The target was a PKD domain-containing protein from the archaeon Methanosarcina. The site spanned several β-strands and adjoining loops, with a mixture of charged, polar and hydrophobic side chains.

Target sequence: MTVKNAAGSNTVTKTEYIKIITKPVANFTSSVTSGKAPLNVKFTDTSTGTASSWIWNFGDGSKSFVENPTHKYSKAGTYTVNLTVKNASGSNTVTKTDYIKVVTKTVA

The binder was a nanobody of 124 residues, starting from this sequence: QVQLVESGGGLVQPGGSLRLSCVASGFTISSDVDYDVGWFRQAPGKEREGLSLILSRSGTVTSYSDSVKGRFTISRDNAKNTVYLQMNSLKPEDTAVYYCVAVETLPGDFEFYWGQGTQVTVSS

Co-folded model of the target and the binder:
């Protein structure tokens, strides 16, 4: 039996036979994890499992659905960041507690 | 039921401006904290690209995609239950179908609700 469709039709051009999609495994990196306010951070999605959509929570009350966002932290604080990624098989969230540290003076 | 209807697309010359509207129904953009509204686009032959969100509770605009930062501005009019995308300094590479999107936050998950899309064509 071909994997095109149940009927074996020549008319199937859909991806129905692409059916082994595992849940993504969320992960990310960033350009920096600390600095003086205001701090611009470039986040990079490093998730596996071919995600099709993304939600970032930056821990300061802001979010993004951009895959690789640049986010500005305007106030000093310590921020927990999470990324939820989703594909046809499901979603996965990674949380990095106290990941970004923003200070009012220079920290090397 | 969540519905989003985009309008304001069209043909524009490079360097021009265009304002897109997205009228929401089935939820209130400023008081339904489970729904944030924003814009995606899809250029011919390319993947969909998220542009920016307005957060429902705070009205805060999130970081823009690097490709439009400084040129595009998202805003909302709560009385009209409408979200806007002001597009300035348009370039041929901004040619795409623009989609309004509502993002529903769920425990450990999320759902996207899409408008029908409106075509923007930037050509000389």
């Amino acid at each position: 039996m071909t994997v095109k469709n149940a009927a074996g039709s020549n008319t199937v051009t859909k991806t129905e036979y692409i059916k082994i999609i595992t849940k993504p495994v969320a992960n990310f990196t960033s350009s920096v994890t600390s600095g003086k306010a205001p701090l611009n951070v470039k986040f990079t999605d490093t998730s596996t499992g071919t995600a099709s959509s993304w939600i970032w929570n930056f821990g300061d009350g802001s979010k993004s659905f951009v895959e690789n966002p640049t986010h500005k932290y305007s106030k000093a604080g310590t921020y927990t960041v999470n990324l939820t990624v989703k594909n046809a098989s499901g979603s996965n969230t990674v949380t990095k507690t106290d990941y970004i540290k923003v200070v009012t003076k220079t920290v090397a | 039921q969540v519905q989003l209807v985009e309008s304001g697309g069209g043909l524009v010359q490079p360097g021009g401006s265009l304002r897109l509207s997205c009228v929401a129904s089935g939820f209130t953009i400023s008081s339904d904290v489970d729904y944030d509204v924003g814009w995606f686009r899809q250029a011919p032959g390319k993947e969909r690209e998220g542009l920016s969100l307005i957060l429902s509770r705070s009205g805060t605009v999130t970081s823009y995609s690097d490709s439009v930062k400084g040129r595009f501005t998202i805003s909302r009019d709560n009385a009209k239950n409408t979200v806007y995308l002001q597009m300035n300094s348009l370039k041929p590479e901004d040619t795409a179908v623009y989609y309004c999107v509502a993002v529903e936050t769920l425990p450990g998950d999320f759902e996207f609700y899409w408008g029908q899309g409106t075509q923007v064509t930037v050509s000389s």

Numbering runs sequentially along each chain, and every substitution was made in the binder. All structures and effects on binding were computed, and none was tested by experiment. Each round modified the best design so far, called the working design, and was compared with it.

## Round 1: Leu55

Leu55→Phe was a probable impairment of binding, and a large one. The leucine, in CDR2, had rested against the target's Lys63. With phenylalanine the binder could not be placed reliably, which suggested that the rigid ring did not fit the leucine's space.

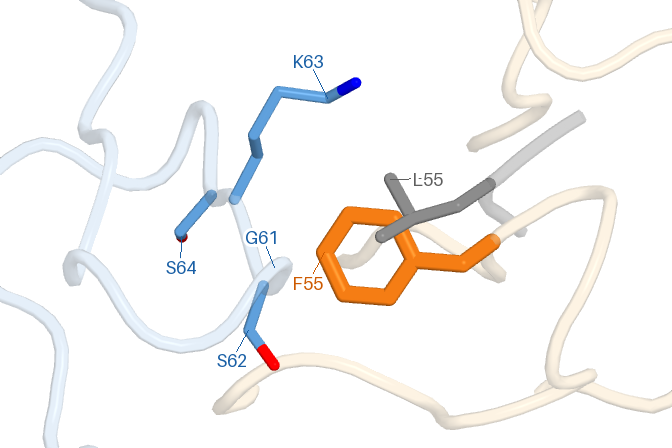
Leu55→Phe, with the old side chain in gray, the new one in orange and target residues Gly61 to Ser64 in blue. Throughout, dashed lines are the polar contacts of just the one model drawn; the text goes by what most predictions agree on, which may be fewer bonds.

## Round 2: Asp36

Asp36→Trp was predicted to weaken binding. In CDR1, a salt bridge to the target's Lys63 gave way to an indole lying against that lysine and Phe65. The binder shifted, and its Phe40, Leu55 and Thr62 lost their packing. The added bulk apparently cost more than it supplied.

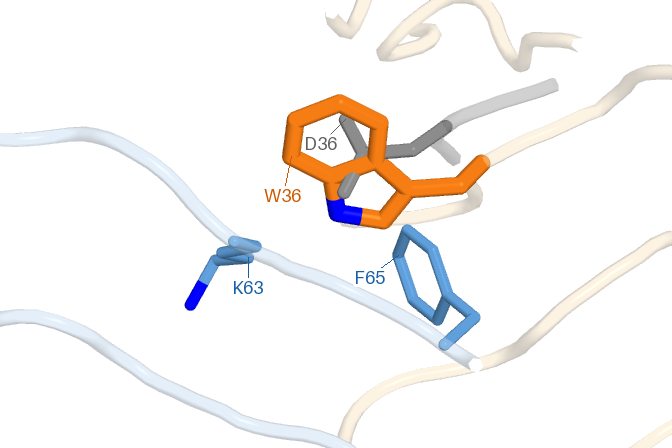
Asp36→Trp beside target Lys63 and Phe65.

## Round 3: Leu55 and Asp109

With Leu55→Ser + Asp109→Tyr, predicted binding got worse. Leu55 had packed against target Lys63, while Asp109 in CDR3 had formed a salt bridge with target Lys86 and a hydrogen bond with target Ser91. No dependable pose emerged, and this round could not apportion the loss.

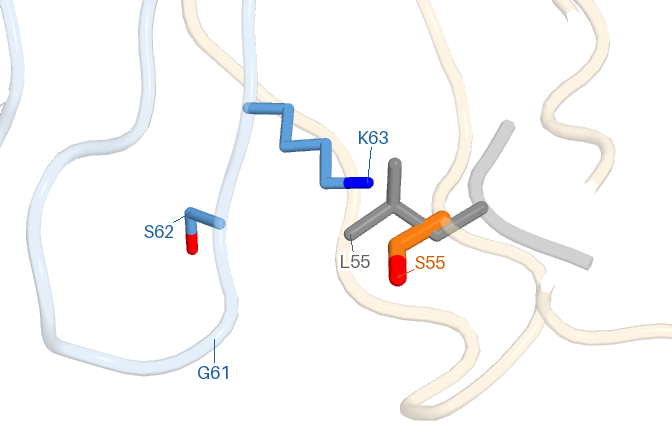
Leu55→Ser beside target Gly61, Ser62 and Lys63.

## Round 4: Phe112

The binder carrying Phe112→His was expected to bind more weakly than the working design. This CDR3 phenylalanine had covered target Ser53, Ile55 and Phe65, whereas histidine only grazed Ser53. The smaller, more polar ring probably suited the hydrophobic patch less well.

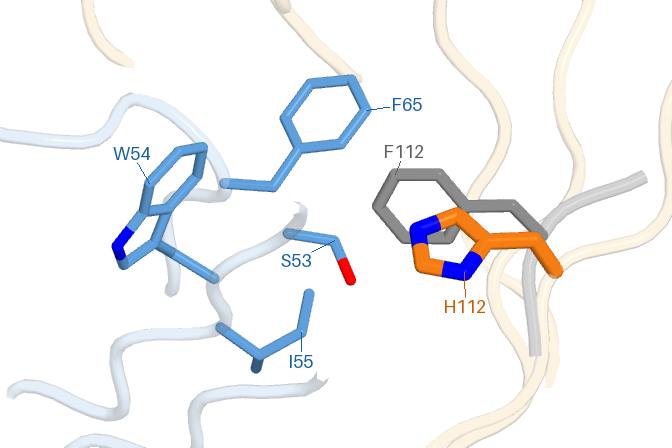
Phe112→His with target Ser53, Trp54, Ile55 and Phe65.

## Round 5: Asp109

When Asp109→Tyr was modeled alone, the complex was destabilized. Tyrosine gave up the bonds to target Lys86 and Ser91 and found no lasting partner. The binder's Thr62 also parted from target Lys63, and its Asp66 from target Lys42. This substitution could thus have explained at least part of the loss in round 3.

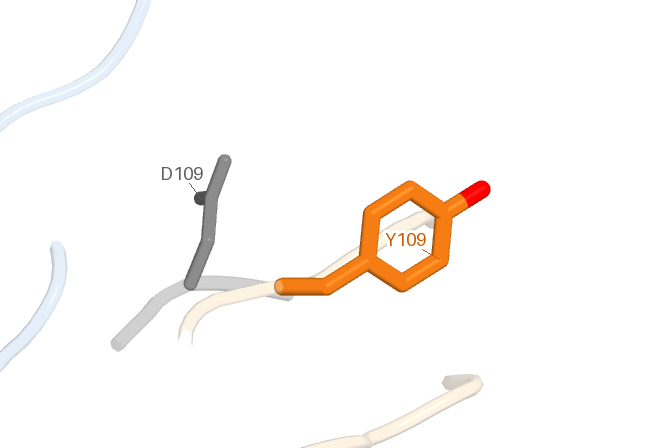
Asp109→Tyr, with the old binder laid onto the new pose and no target residue near enough to draw.

## Round 6: Gly38

Gly38→Tyr amounted to a severe predicted impairment. The CDR1 glycine had just brushed target Phe65, and the variant had no trustworthy pose. There may have been no room for a large side chain, either at the interface or within the nanobody.

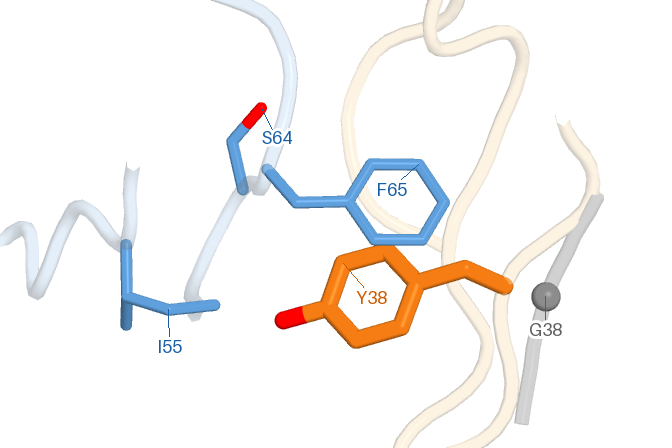
Gly38→Tyr laid onto the earlier design's pose, with target Ile55, Ser64 and Phe65.

## Round 7: Thr62

Thr62→Ile weakened modeled binding. The CDR2 threonine had packed against target Lys63, but isoleucine only skimmed that residue and Ser62. The binder's Tyr64 gained packing along target Ser64 to Val66, apparently too little to offset a lost hydrogen bond from binder Ser63 to target Thr70 and a lost salt bridge from binder Asp66 to target Lys42.

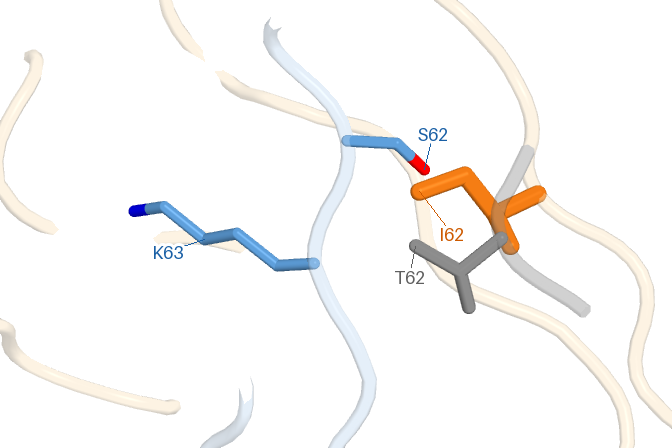
Thr62→Ile beside target Ser62 and Lys63.

## Round 8: Asp109

In the case of Asp109→Gln, predicted binding got worse. Glutamine kept neither bond to target Lys86 and Ser91, and the binder's Phe112 came away from target Phe65. A polar but neutral side chain seemed a poor replacement for the short carboxylate.

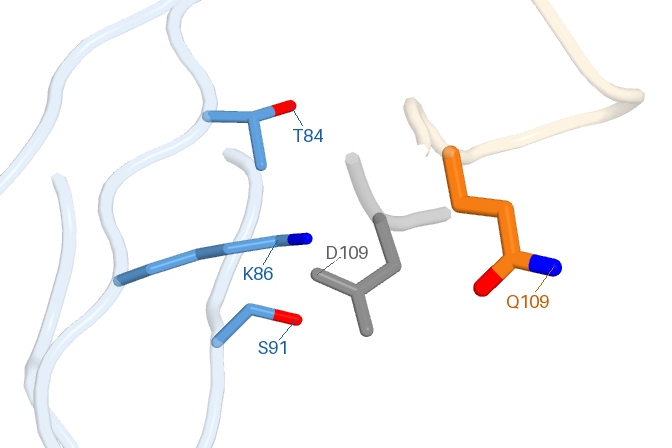
Asp109→Gln with target Thr84, Lys86 and Ser91.

## Round 9: Gly108 and Asp109

The Gly108→Ile + Asp109→Gln variant was predicted to bind far more weakly than the working design. Both original residues had bonded to target Ser91, Gly108 through its backbone, and the variant could not be positioned with confidence. Since glutamine alone had done less harm, the branched, hydrophobic isoleucine probably added to the loss.

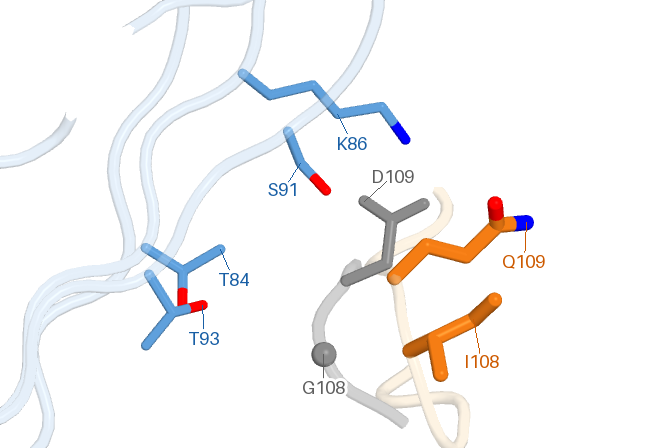
Gly108→Ile + Asp109→Gln laid onto the earlier design's pose, with target Thr84, Lys86, Ser91 and Thr93.

## Round 10: Ser58

When Ser58→Thr was modeled, the complex was essentially unaffected. Neither residue at this CDR2 position held a persistent contact with the target, so the extra methyl group presumably had little to act on.

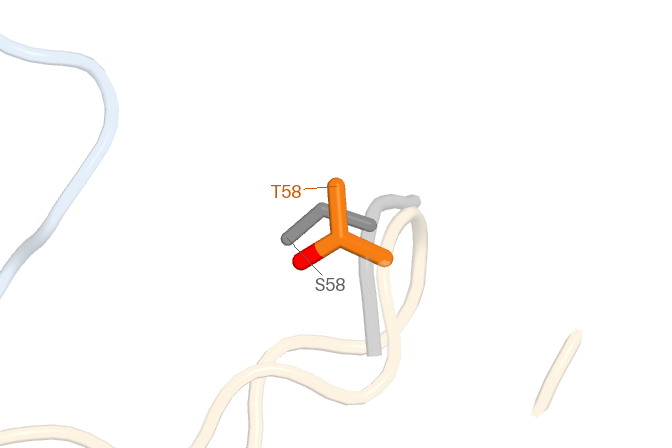
Ser58→Thr, with no target residue near enough to draw.

## Round 11: Thr60

Thr60→Ile was a probable wash for binding. The CDR2 threonine had made no regular contact, and isoleucine only just reached target Ser62, likely burying too little surface to matter.

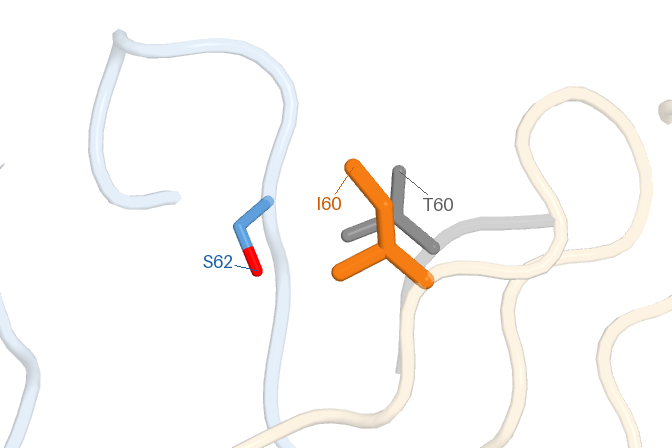
Thr60→Ile beside target Ser62.

## Round 12: Gly108

Gly108→Asp left predicted binding about unchanged. The backbone hydrogen bond to target Ser91 survived, so this part of CDR3 did not appear to require glycine. The starting sequence remained the working design.

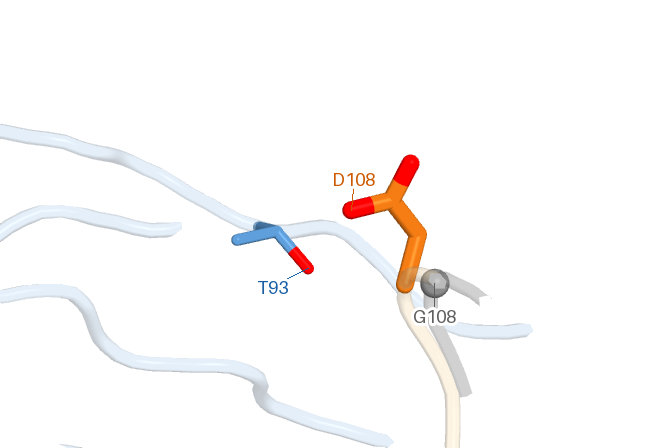
Gly108→Asp beside target Thr93.

## Round 13: Asp34 and Thr105

With Asp34→Gly + Thr105→Glu, predicted binding got better. Thr105 in CDR3 had hydrogen-bonded to target Lys63. The longer glutamate packed against that lysine, formed a salt bridge with it and hydrogen-bonded to target Asn57. Position 34 in CDR1 had no lasting contact before or after, making glutamate the likelier contributor, although neither change was tried alone. Both were carried forward.

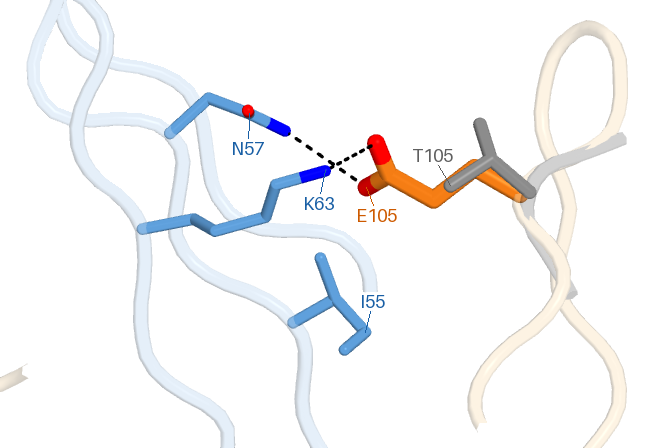
Thr105→Glu with target Ile55, Asn57 and Lys63.

## Round 14: Asp32

The Asp32→Asn variant was expected to bind about as strongly as the new working design. Neither acid nor amide at this CDR1 position engaged the target consistently, so the charge seemed unimportant. Aspartate was retained.

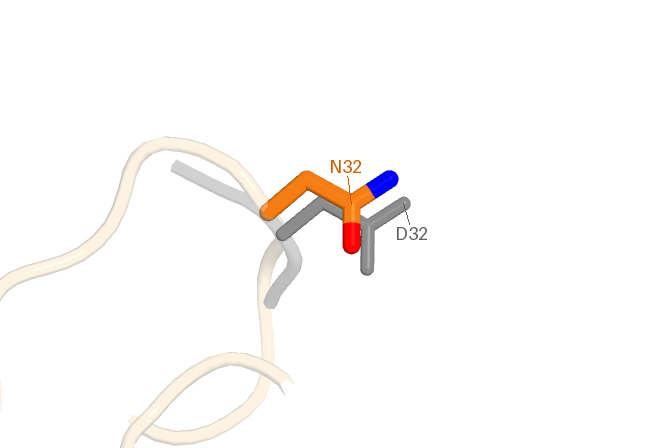
Asp32→Asn, with no target residue close enough to show.

## Round 15: Asp109

When Asp109→Gln was modeled in the updated working design, the complex was greatly destabilized. The bonds to target Lys86 and Ser91 were replaced by glancing contacts with target Thr84 and Ser91. The changes from round 13 had evidently not made this carboxylate dispensable.

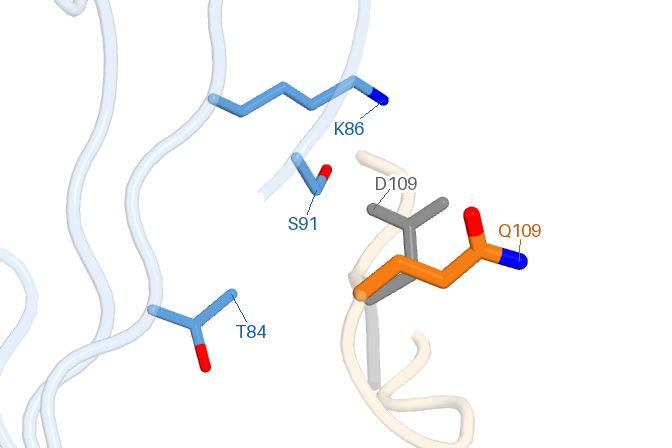
Asp109→Gln near target Thr84, Lys86 and Ser91.

## Round 16: Phe110

Phe110→Glu was a probable improvement in binding and was carried forward. The CDR3 phenylalanine had lain against target Ser53, Trp54, Ile55, Thr84 and Lys86, of which glutamate kept Ile55 and Thr84. The binder's framework gained contacts, with Phe40 meeting target Ser53 and Trp54, and Arg48 meeting target Ser52.

Several polar links disappeared, including those from binder Glu105, Gly108 and Glu111 to target Asn57, Ser91 and Lys86, respectively. Removing the ring may have let the framework settle closer, but the contacts did not fully explain the gain.

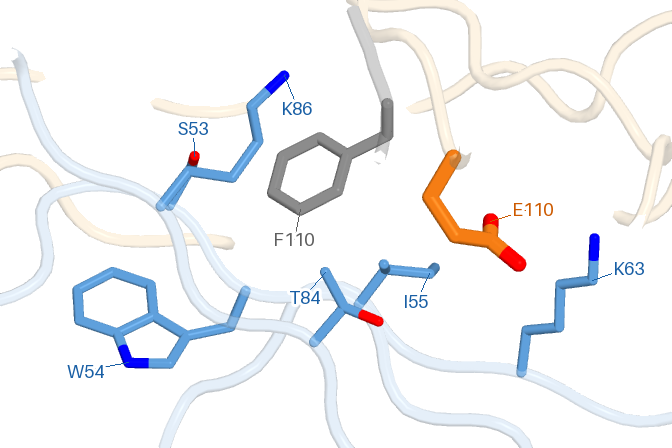
Phe110→Glu with target Ser53, Trp54, Ile55, Lys63, Thr84 and Lys86.

## Round 17: Ile29

Ile29→Val left modeled binding much as it was. Neither side chain at this CDR1 position made sustained contact with the target. The binder's Arg48 withdrew from target Ser52 at no evident cost, and the substitution was not kept.

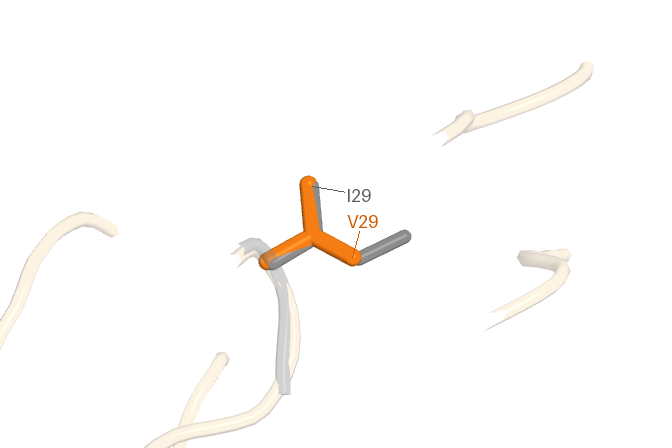
Ile29→Val, with no target residue within drawing distance.

## Round 18: Phe112

With Phe112→Thr, predicted binding got much worse. The ring had by then spanned target Ser53, Trp54, Ile55, Phe65 and Lys86, while threonine scarcely reached Ile55 and Lys86. Together with the histidine result, this pointed to a need for a broad hydrophobic face.

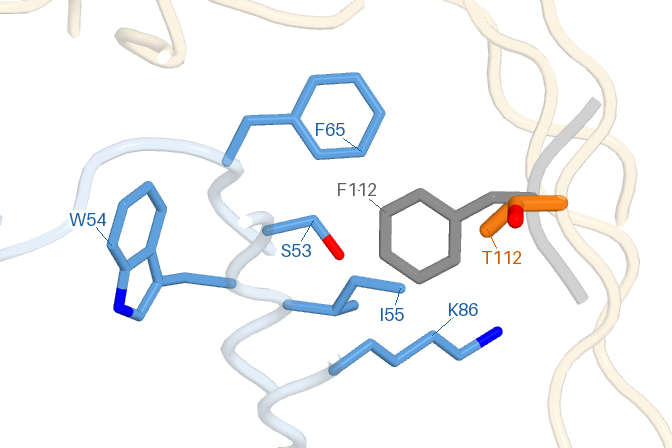
Phe112→Thr with target Ser53, Trp54, Ile55, Phe65 and Lys86.

## Round 19: Val103

The binder with Val103→Ala was predicted to bind more strongly than the working design. Alanine preserved this CDR3 position's packing against target Phe65. Elsewhere, binder Thr62 gained a hydrogen bond to the backbone of target Lys63, binder Ser63 gained one to target Ser64, and binder Glu110 formed a salt bridge with target Lys63. The smaller side chain may have allowed these polar groups to meet, and it was kept.

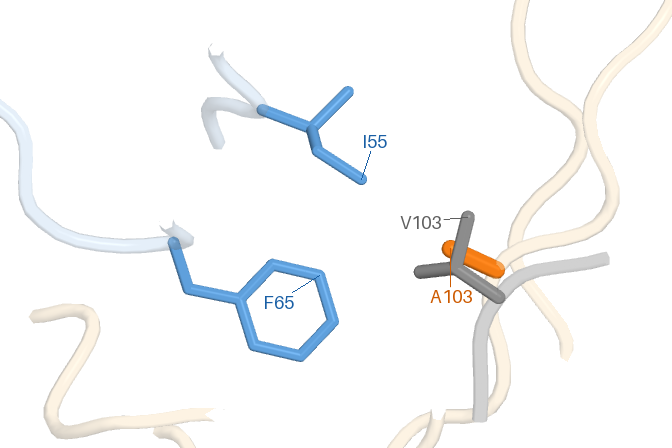
Val103→Ala beside target Ile55 and Phe65.

## The resulting design

The best design combined Asp34→Gly + Val103→Ala + Thr105→Glu + Phe110→Glu. It was predicted to bind far better than the starting nanobody, and its interface was modeled with confidence.

Final sequence: QVQLVESGGGLVQPGGSLRLSCVASGFTISSDVGYDVGWFRQAPGKEREGLSLILSRSGTVTSYSDSVKGRFTISRDNAKNTVYLQMNSLKPEDTAVYYCVAAEELPGDEEFYWGQGTQVTVSS

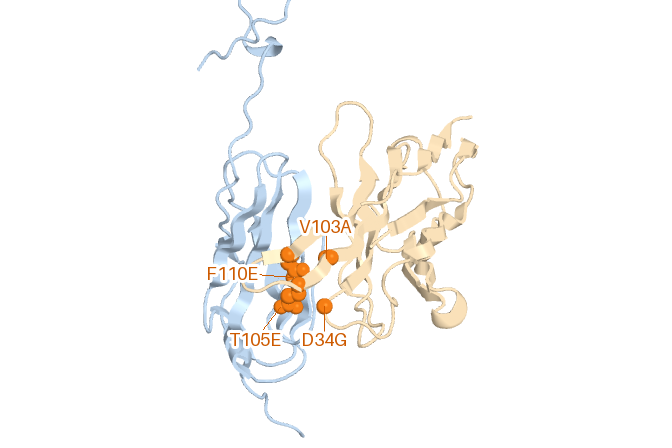
The final complex, with the target in pale blue, the binder in pale orange and side chains that differ from the start as orange spheres.

## What the target asked of a binder

The predictions favored acidic side chains around the target's Lys63. Binder Asp36, Glu105 and Glu110 all paired with it in the final model, while Leu53, Leu55 and Thr62 packed against it, an arrangement suited to lysine's charged tip and hydrocarbon stem. Aspartate was also preferred at binder position 109, although in the final model it kept its hydrogen bond to target Ser91 without the earlier salt bridge to Lys86.

Over the target's Ile55 and Phe65, the models favored hydrophobic residues of suitable size: a broad phenylalanine at binder position 112 and a small alanine at 103, supported by the framework's Phe40.

The predictions argued against large aromatic residues at binder positions 36, 38 and 55, smaller polar ones at 112, and glutamine or tyrosine at 109. Isoleucine was disfavored at 62 and probably at 108. Modest changes at the peripheral positions 29, 32, 58 and 60 made little predicted difference.